# Fitting a nanobody to the strands of a DUF6504 protein

A lone tryptophan, at the end of a valine-rich stretch of strand, is the landmark of this site on a DUF6504 domain-containing protein from Bacillota. A glycine-rich loop lies nearby.

Target sequence: MARLVDRPVERLETGPGGGPRRFRALGRSWTVARVVEVWKDTGCWWAGEGEKVFFRLETACGRLVELYRDQEAGKWFIYRVYD

Starting nanobody: QVQLQESGGGLVQAGGSLRLSCAASGGTSSIKGMAWFRQAPGKAREFAAGIYFRDDSTDYEDSVKGRFTISRDNAKNTMYLQMNSLKPEDTAVYYCAASLLSSPRGRYLPEAYQYWGKGTQVTVSS

In silico complex, binder last:
Amino acid sequence: MARLVDRPVERLETGPGGGPRRFRALGRSWTVARVVEVWKDTGCWWAGEGEKVFFRLETACGRLVELYRDQEAGKWFIYRVYD
Amino acid sequence: QVQLQESGGGLVQAGGSLRLSCAASGGTSSIKGMAWFRQAPGKAREFAAGIYFRDDSTDYEDSVKGRFTISRDNAKNTMYLQMNSLKPEDTAVYYCAASLLSSPRGRYLPEAYQYWGKGTQVTVSS
């Protein structure tokens, strides 16, 4: 089961390649146990959104989440949370 | 932890060739793919060539296709980049990178790579 959340990440630490390691979102702290997948996708072009880099992450608590980084602004969002 | 060490860089005239090596050590059995990224002065670090270990598939940035060949020697945990017909535009620091990700989807993105070498300079003169 997946919930589309699409909310800001307040604080995030990155590793050597720029991928996420730890972050704060949805009122809690998250630690990345493993990066499962990374991909680039285009936002809504009609709304002026640019490219986004998405991350599918296995977290230390066992939950799977997806984040993205907006390439233009460099801001991070938690996009989806899986049960 | 995986450690990566590049070698083989140097100065070469346009039209010449170089062969880069990247030796991997440590927990290398977890590596699912490797790639070369390059960074020219004042530019972002960009994908040049990659190899995915599951099926030995390779991929190349358009400007190097037909001139560069990536290969590996699994027995020695070493990846190579044969660079032929070198151009001044190929001048950059070349980085070896390794990924633990099973999916090749993001293989062009630096964020898909967890381990990086220190880089080796390649300079192509006119």
């Amino acid at each position: 089961m997946a919930r589309l959340v699409d909310r800001p990440v307040e604080r995030l630490e990155t590793g050597p390649g720029g991928g996420p390691r730890r972050f704060r979102a949805l009122g809690r702290s998250w630690t990345v146990a493993r990066v499962v997948e990374v991909w680039k996708d285009t936002g809504c072009w009609w709304a002026g959104e640019g490219e986004k880099v998405f991350f599918r992450l296995e977290t230390a608590c066992g939950r799977l989440v997806e984040l993205y980084r907006d390439q233009e602004a460099g801001k991070w969002f938690i996009y989806r949370v899986y049960d | 932890q995986v450690q990566l060490q590049e070698s083989g860089g140097g100065l070469v005239q346009a039209g010449g060739s170089l062969r880069l090596s990247c030796a991997a050590s440590g927990g290398t059995s977890s590596i699912k793919g490797m790639a070369w990224f390059r960074q020219a002065p004042g530019k972002a670090r960009e994908f040049a060539a990659g190899i995915y270990f599951r099926d030995d598939s390779t991929d190349y940035e358009d400007s190097v296709k037909g001139r560069f060949t990536i290969s590996r020697d699994n027995a020695k945990n070493t990846m190579y980049l044969q660079m032929n017909s070198l151009k001044p535009e190929d001048t950059a620091v070349y980085y070896c990178a390794a990924s633990l990700l099973s999916s090749p989807r993001g293989r062009y993105l630096p964020e898909a790579y967890q381990y990086w070498g220190k880089g080796t300079q390649v300079t192509v003169s006119s």

Nothing here comes from the lab: both the structures and the changes in binding are computed. Numbering runs sequentially along each chain. Residues from 100 up are the binder's, and lower numbers are the target's unless marked otherwise.

At the start, the binder's CDR3 loop runs beside the strand that carries Trp39. Leu101 lies across Val35 to Val38, Ser103 and Arg105 engage Glu37, and Glu111 reaches the loop at Gly17. Each step is compared with the reference, the best design so far.

## The Val35 strand and its neighbours

The binder is altered by Leu100 to Glu, Leu101 to Ala, Arg105 to Ser and Gly106 to Ala, and its predicted grip tightens greatly. Glu100 meets Arg34 and hydrogen-bonds to the Val35 backbone, where leucine had no steady contact. Ala101 covers less of the strand, Ser105 gives up the Glu37 salt bridge, and Ala106 trades a backbone bond for packing on Val38. Ser102 gains backbone bonds to Val36 and Val38, suggesting that smaller side chains let the main chains pair. All four carry forward as the reference.

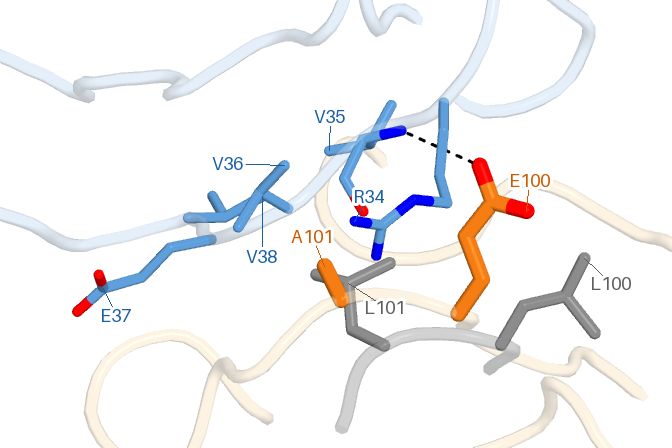
Leu101 to Ala and Leu100 to Glu beside Arg34 to Val38, with old side chains gray, new ones orange and target residues blue. These views use one predicted model apiece and draw its polar contacts as dashes; the text goes by what most predictions agree on, which may be fewer bonds.

The variant with Ala101 to Asn, Glu111 to Tyr and Gln114 to Trp is predicted to be a much weaker binder than the reference. Tyr111 reaches Val53 and Arg69, and Trp114 adds packing on Arg21 and Val32. However, Asn101 leaves Val35, and the strand bonds from Glu100 and Ser102 vanish. Extra aromatic contact apparently cannot make up for that.

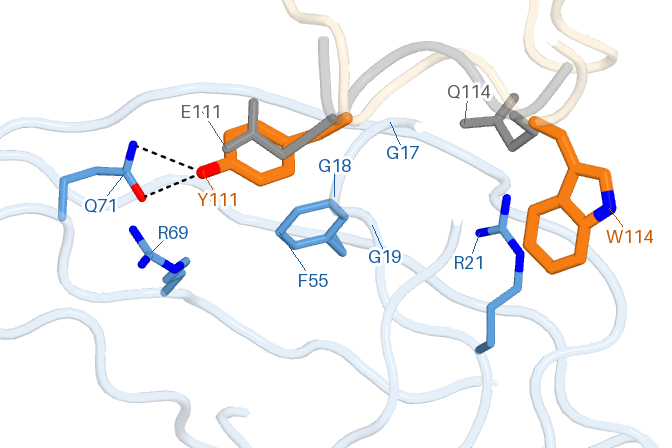
Glu111 to Tyr and Gln114 to Trp near Gly17, Arg21, Phe55 and Arg69.

Adding Lys32 to Asn in the binder's CDR1, with Glu100 to Thr, Ser102 to Pro and Ser105 to Arg, should make binding much weaker. Asn32 removes a positive charge near Arg34, but Thr100 loses both Arg34 and the Val35 bond. Proline has no backbone NH to donate, which may explain why position 102 loses its bond to Val36. Arg105 only brushes Lys40.

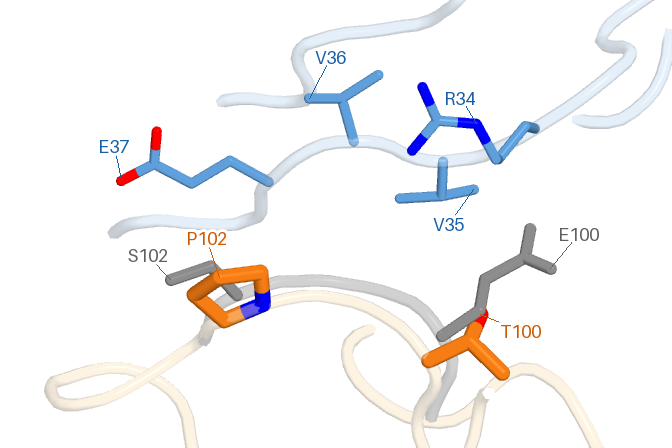
Ser102 to Pro and Glu100 to Thr beside Arg34 to Glu37.

Per the model, binding after Ser102 to Ile, Pro104 to Asp and Tyr108 to Arg moves upward. Ile102 only grazes Val38, and positions 104 and 108 have no steady target contact before or after. The pairing shifts: Ala101 and Ser103 now bond to the Val38 backbone, while Glu100 loses its hold. The effect may come through loop shape, though no single substitution can be credited. This becomes the reference.

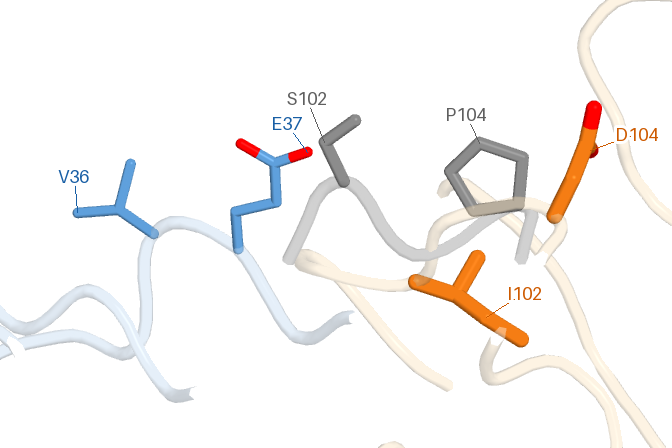
Ser102 to Ile and Pro104 to Asp near Val36 and Glu37.

## From Arg21 across to Lys40

Introducing Ser105 to Gly, Pro110 to Leu, Tyr113 to His and Gln114 to Arg is expected to lower binding sharply. In the reference, Ser105 hydrogen-bonds to the Lys40 backbone. Glycine loses that contact, and the Val38 bonds from Ala101 and Ser103 go too. Arg114 gains bonds to Val32 and Ala33 but sits close to the like-charged Arg21. Positions 110 and 113 still only skim Gly17.

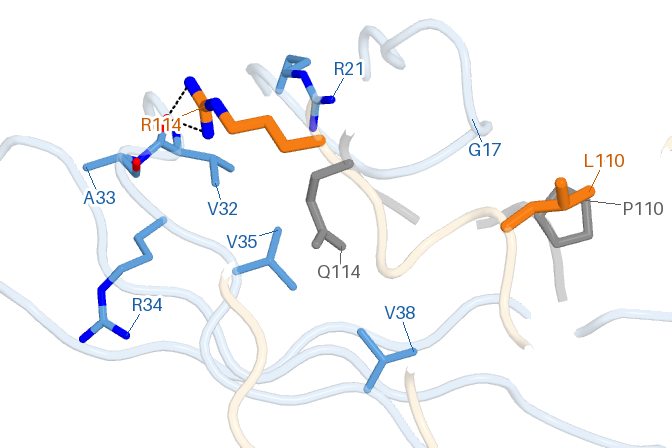
Gln114 to Arg and Pro110 to Leu near Gly17, Arg21 and Val32 to Val35.

With Ala101 to Ser, Pro110 to Leu and Gln114 to Thr, the modelled grip loosens considerably. Both Ser101 and Thr114 lose the packing their predecessors had on Val35, and positions 101 and 103 lose their backbone pairing with Val38. A polar hydroxyl may suit the valine surface less well than alanine's methyl.

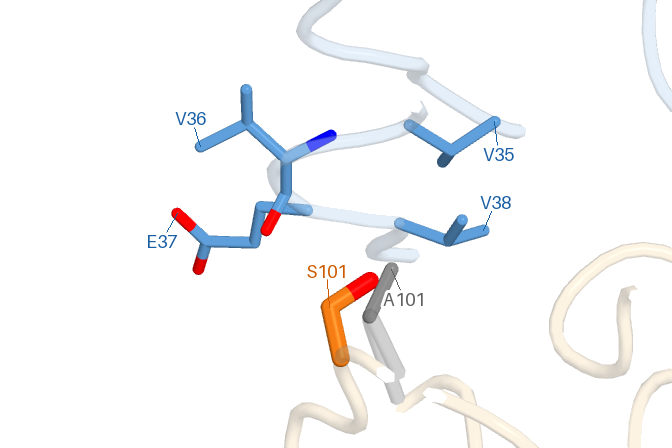
Ala101 to Ser beside Val35 to Val38.

The Ser105 to Tyr variant is a far weaker binder in the prediction. Tyrosine finds no steady contact, so the bond and packing at Lys40 disappear, along with Ser103's backbone pairing with Val38. As a lone substitution, it suggests that this spot suits a short hydroxyl close to the main chain.

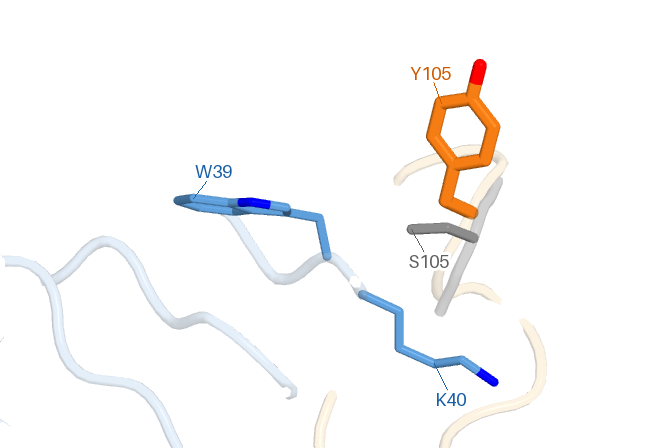
Ser105 to Tyr near Trp39 and Lys40.

Adding Ser105 to Thr, Pro110 to Glu and Tyr113 to His should weaken binding greatly. Threonine keeps a hydroxyl yet misses Lys40, perhaps because its branch changes how it sits. Glu110 rests on Gly17, and His113 stays peripheral. Glu100 and Ile102 bond to the strand as Ala101 and Ser103 let go.

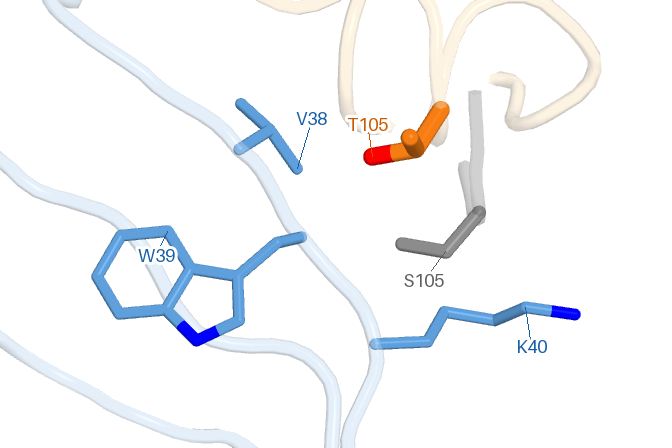
Ser105 to Thr beside Val38, Trp39 and Lys40.

## Around Glu37 and Val38

Computed binding after Ala101 to Leu moves steeply downward. Leucine touches Val35 and Val36 but loses Glu37 and the backbone bond to Val38. Ser103 also loses its pairing, and Gln114 leaves Val35. Although leucine is a natural partner for valines, its bulk here seems to hold the backbones apart.

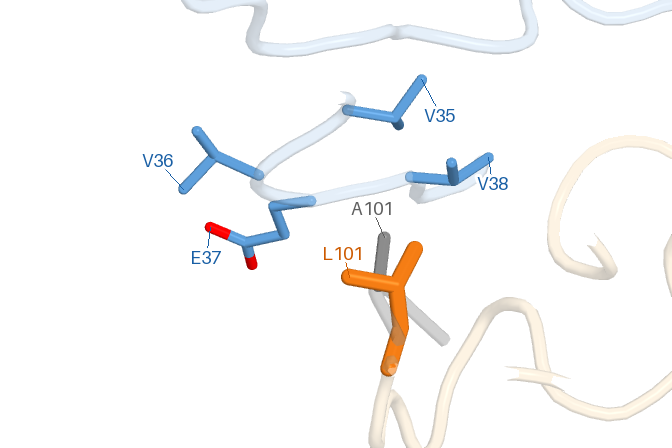
Ala101 to Leu against Val35 to Val38.

Introducing Ala101 to Leu, Asp104 to Ser and Ser105 to Arg is predicted to lower binding greatly. Leu101 now spans Val35 to Val38, yet the backbone pairing is lost again and Ala112 leaves Val38. Arg105 forfeits the Lys40 bond, and position 104 remains out of contact.

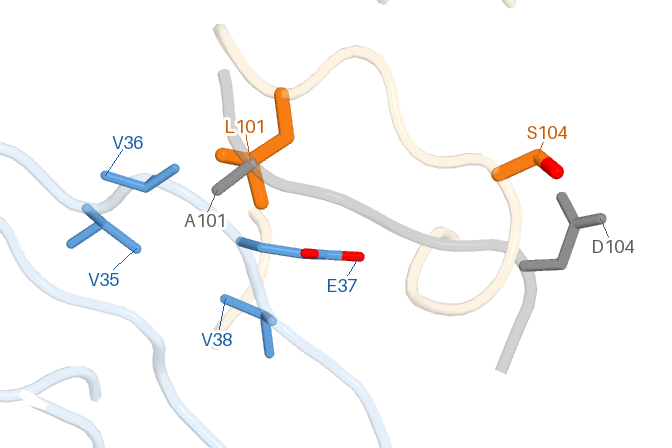
Ala101 to Leu and Asp104 to Ser, with Val35 to Val38.

The binder takes Ala101 to Val, Ser103 to Lys, Ala106 to Phe and Glu111 to Thr, and its predicted grip is greatly loosened. The model cannot place this variant reliably, so its contacts are unknown. Three small residues that met Val38 all grow, making crowding a plausible cause.

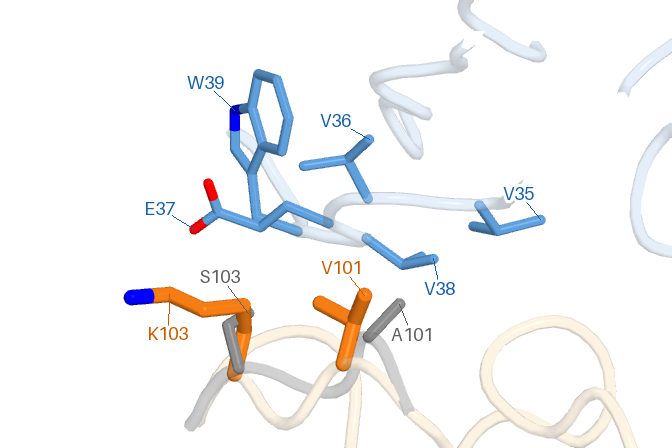
Ser103 to Lys and Ala101 to Val near Val35 to Trp39, with the variant laid onto the reference's pose.

The variant with Ser103 to Lys, Ser105 to Gly, Pro110 to Phe and Tyr113 to Glu is modelled as a much weaker binder. Again, no dependable arrangement emerges. Both serines that bonded to the target backbone are gone, though their share of the loss cannot be separated from the rest.

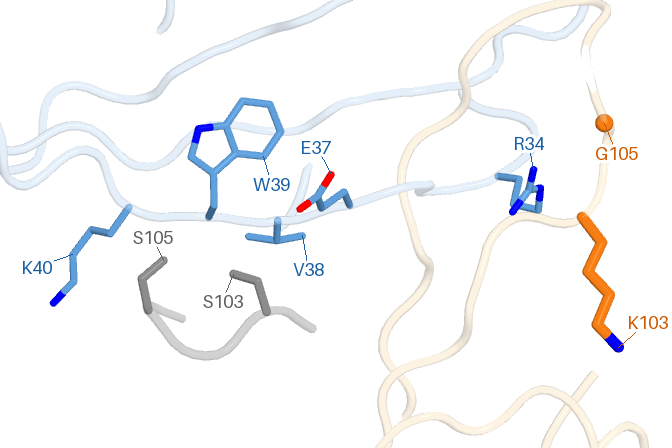
Ser103 to Lys and Ser105 to Gly near Glu37 to Lys40, superimposed on the reference's pose.

Adding Ser103 to Asp, Ala106 to Leu and Ala112 to Arg should make binding far weaker. How this variant docks is uncertain. Both alanines sat against Val38, where larger side chains may not fit, and Asp103 could bring a negative charge near Glu37.

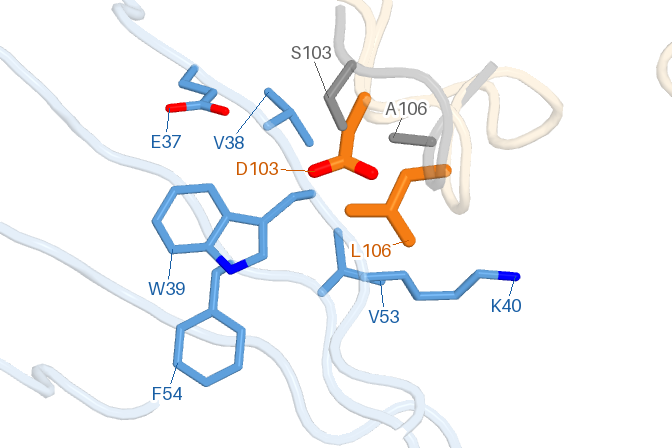
Ser103 to Asp and Ala106 to Leu near Glu37 to Lys40 and Val53, overlaid on the reference's pose.

Per the model, binding after Ala106 to Trp, Glu111 to Val and Ala112 to Leu drops steeply. With no trustworthy complex to inspect, the explanation is tentative. The same two alanines are enlarged, and valine replaces a glutamate that lay against Gly18 and Phe55.

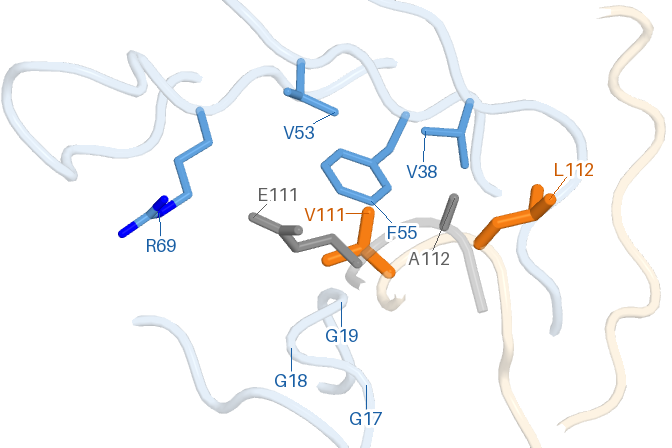
Glu111 to Val and Ala112 to Leu near Gly17 to Gly19, Val38, Phe55 and Arg69.

## CDR3 from its outer face to the strand

Introducing Arg107 to Trp is expected to raise binding. Neither side chain touches the target steadily, so direct contacts do not explain the gain. Elsewhere, Glu100 regains Arg34 and Val35, and Ile102 pairs with Val36, while Ala101 and Ser103 release Val38. Tryptophan may act by shaping the loop. It carries forward into the new reference.

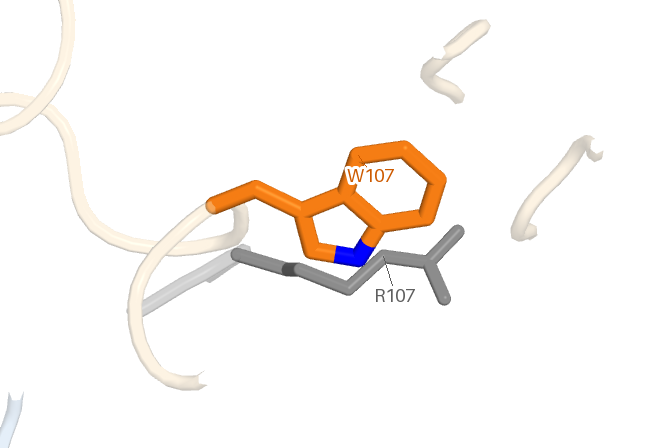
Arg107 to Trp, with no target residue close enough to draw.

The new reference is altered by Ala101 to Leu, and its computed grip loosens markedly. Leucine touches more of the strand than alanine does, but Glu100 loses Arg34 and Val35, and Ile102 loses its Val36 bond. Bulk here appears to disrupt either pairing arrangement.

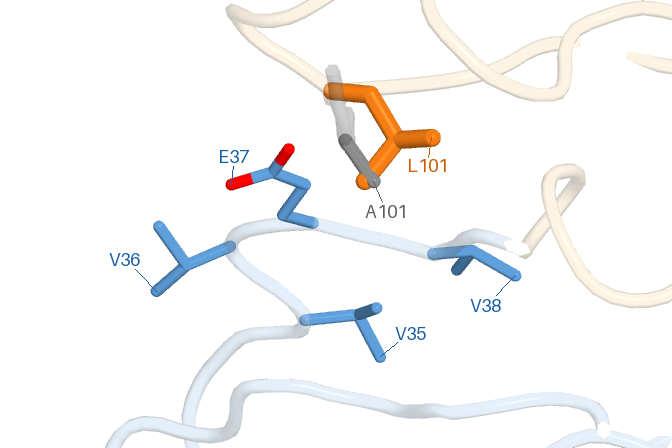
Ala101 to Leu alongside Val35 to Val38.

The variant with Glu100 to Leu, Ala101 to Leu, Ile102 to Asp and Ser105 to Arg is predicted to bind far more weakly. Leu100 and Asp102 have no steady contacts, so their predecessors' strand bonds are lost. Arg105 swaps the Lys40 bond for a salt bridge to Glu37 and packing on Trp39, but also approaches the positive Arg56. The salt bridge seems a poor trade for backbone bonds.

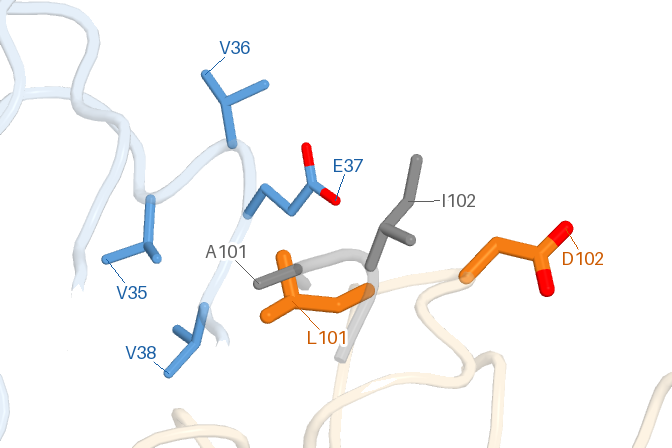
Ala101 to Leu and Ile102 to Asp beside Val35 to Val38.

## The glycine-rich loop

Adding Tyr113 to Ala should make binding weaker. Tyrosine only brushed Gly17, and alanine has no steady contact, while Glu100 slips off Arg34. Such small changes hardly explain the loss, so the ring may help support CDR3 itself.

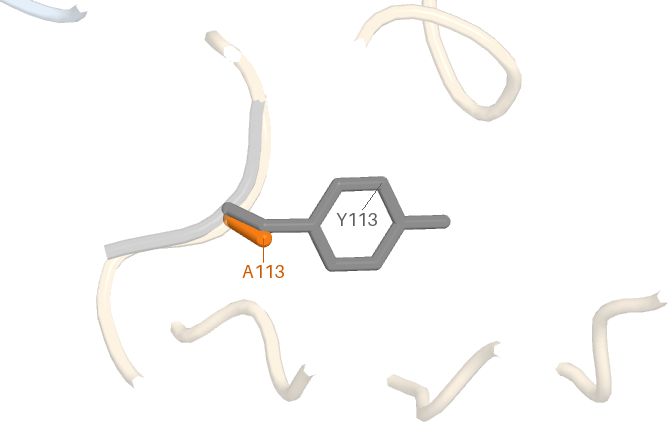
Tyr113 to Ala, with no target residue near enough to show.

Modelled binding after Glu100 to Tyr, Ser105 to Trp, Pro110 to Leu and Glu111 to Tyr moves downward. Tyr100 keeps the contacts of glutamate, and Leu110 still rests on Gly17. Trp105, however, loses the Lys40 bond. Tyr111 exchanges the Arg69 salt bridge for a hydrogen bond and gives up the backbone bond to Gly17. Those polar losses are the likeliest cause.

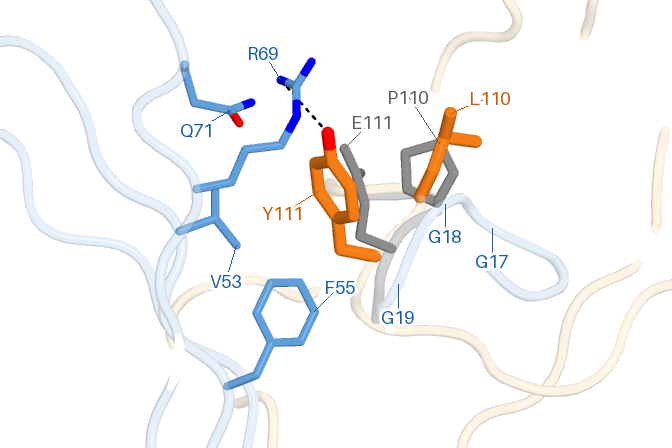
Glu111 to Tyr and Pro110 to Leu near Gly17 to Gly19, Phe55 and Arg69.

## What this target wants

The best design is the reference established by Arg107 to Trp. It has a confidently modelled interface and is predicted to bind far better than the start.

Final nanobody: QVQLQESGGGLVQAGGSLRLSCAASGGTSSIKGMAWFRQAPGKAREFAAGIYFRDDSTDYEDSVKGRFTISRDNAKNTMYLQMNSLKPEDTAVYYCAASEAISDSAWRLPEAYQYWGKGTQVTVSS

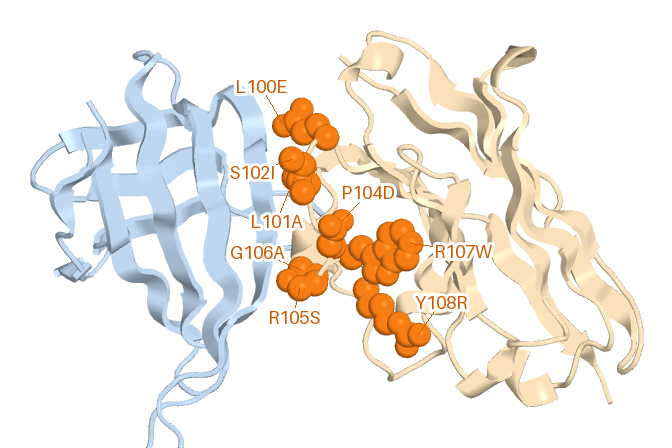
The whole final complex, with the target pale blue, the binder pale orange and side chains that differ from the start as orange spheres.

The predictions favor a CDR3 that lies close enough to bond with the target's backbone. Glu100 meets Arg34 and Val35, Ile102 pairs with Val36 and Val38, and Ser105 bonds to Lys40. Alanine at 101 and serine at 105 have the clearest support from single substitutions. Small side chains also seem preferred at 106 and 112, against Val38, though that evidence comes from combined changes.

Around that core, the favored design keeps an acidic Glu111 between Gly17 and Arg69, hydrophobic Leu109 on Lys40 and Val53, Gln114 on Val35, and framework Trp116 on Pro16 and Gly17. Aromatic residues at 107 and 113 are favored despite little or no direct contact.

The predictions argue against bulk at 101 or 105, against enlarging several residues around Val38, and against giving up backbone hydrogen bonds for more side-chain packing or a salt bridge to Glu37.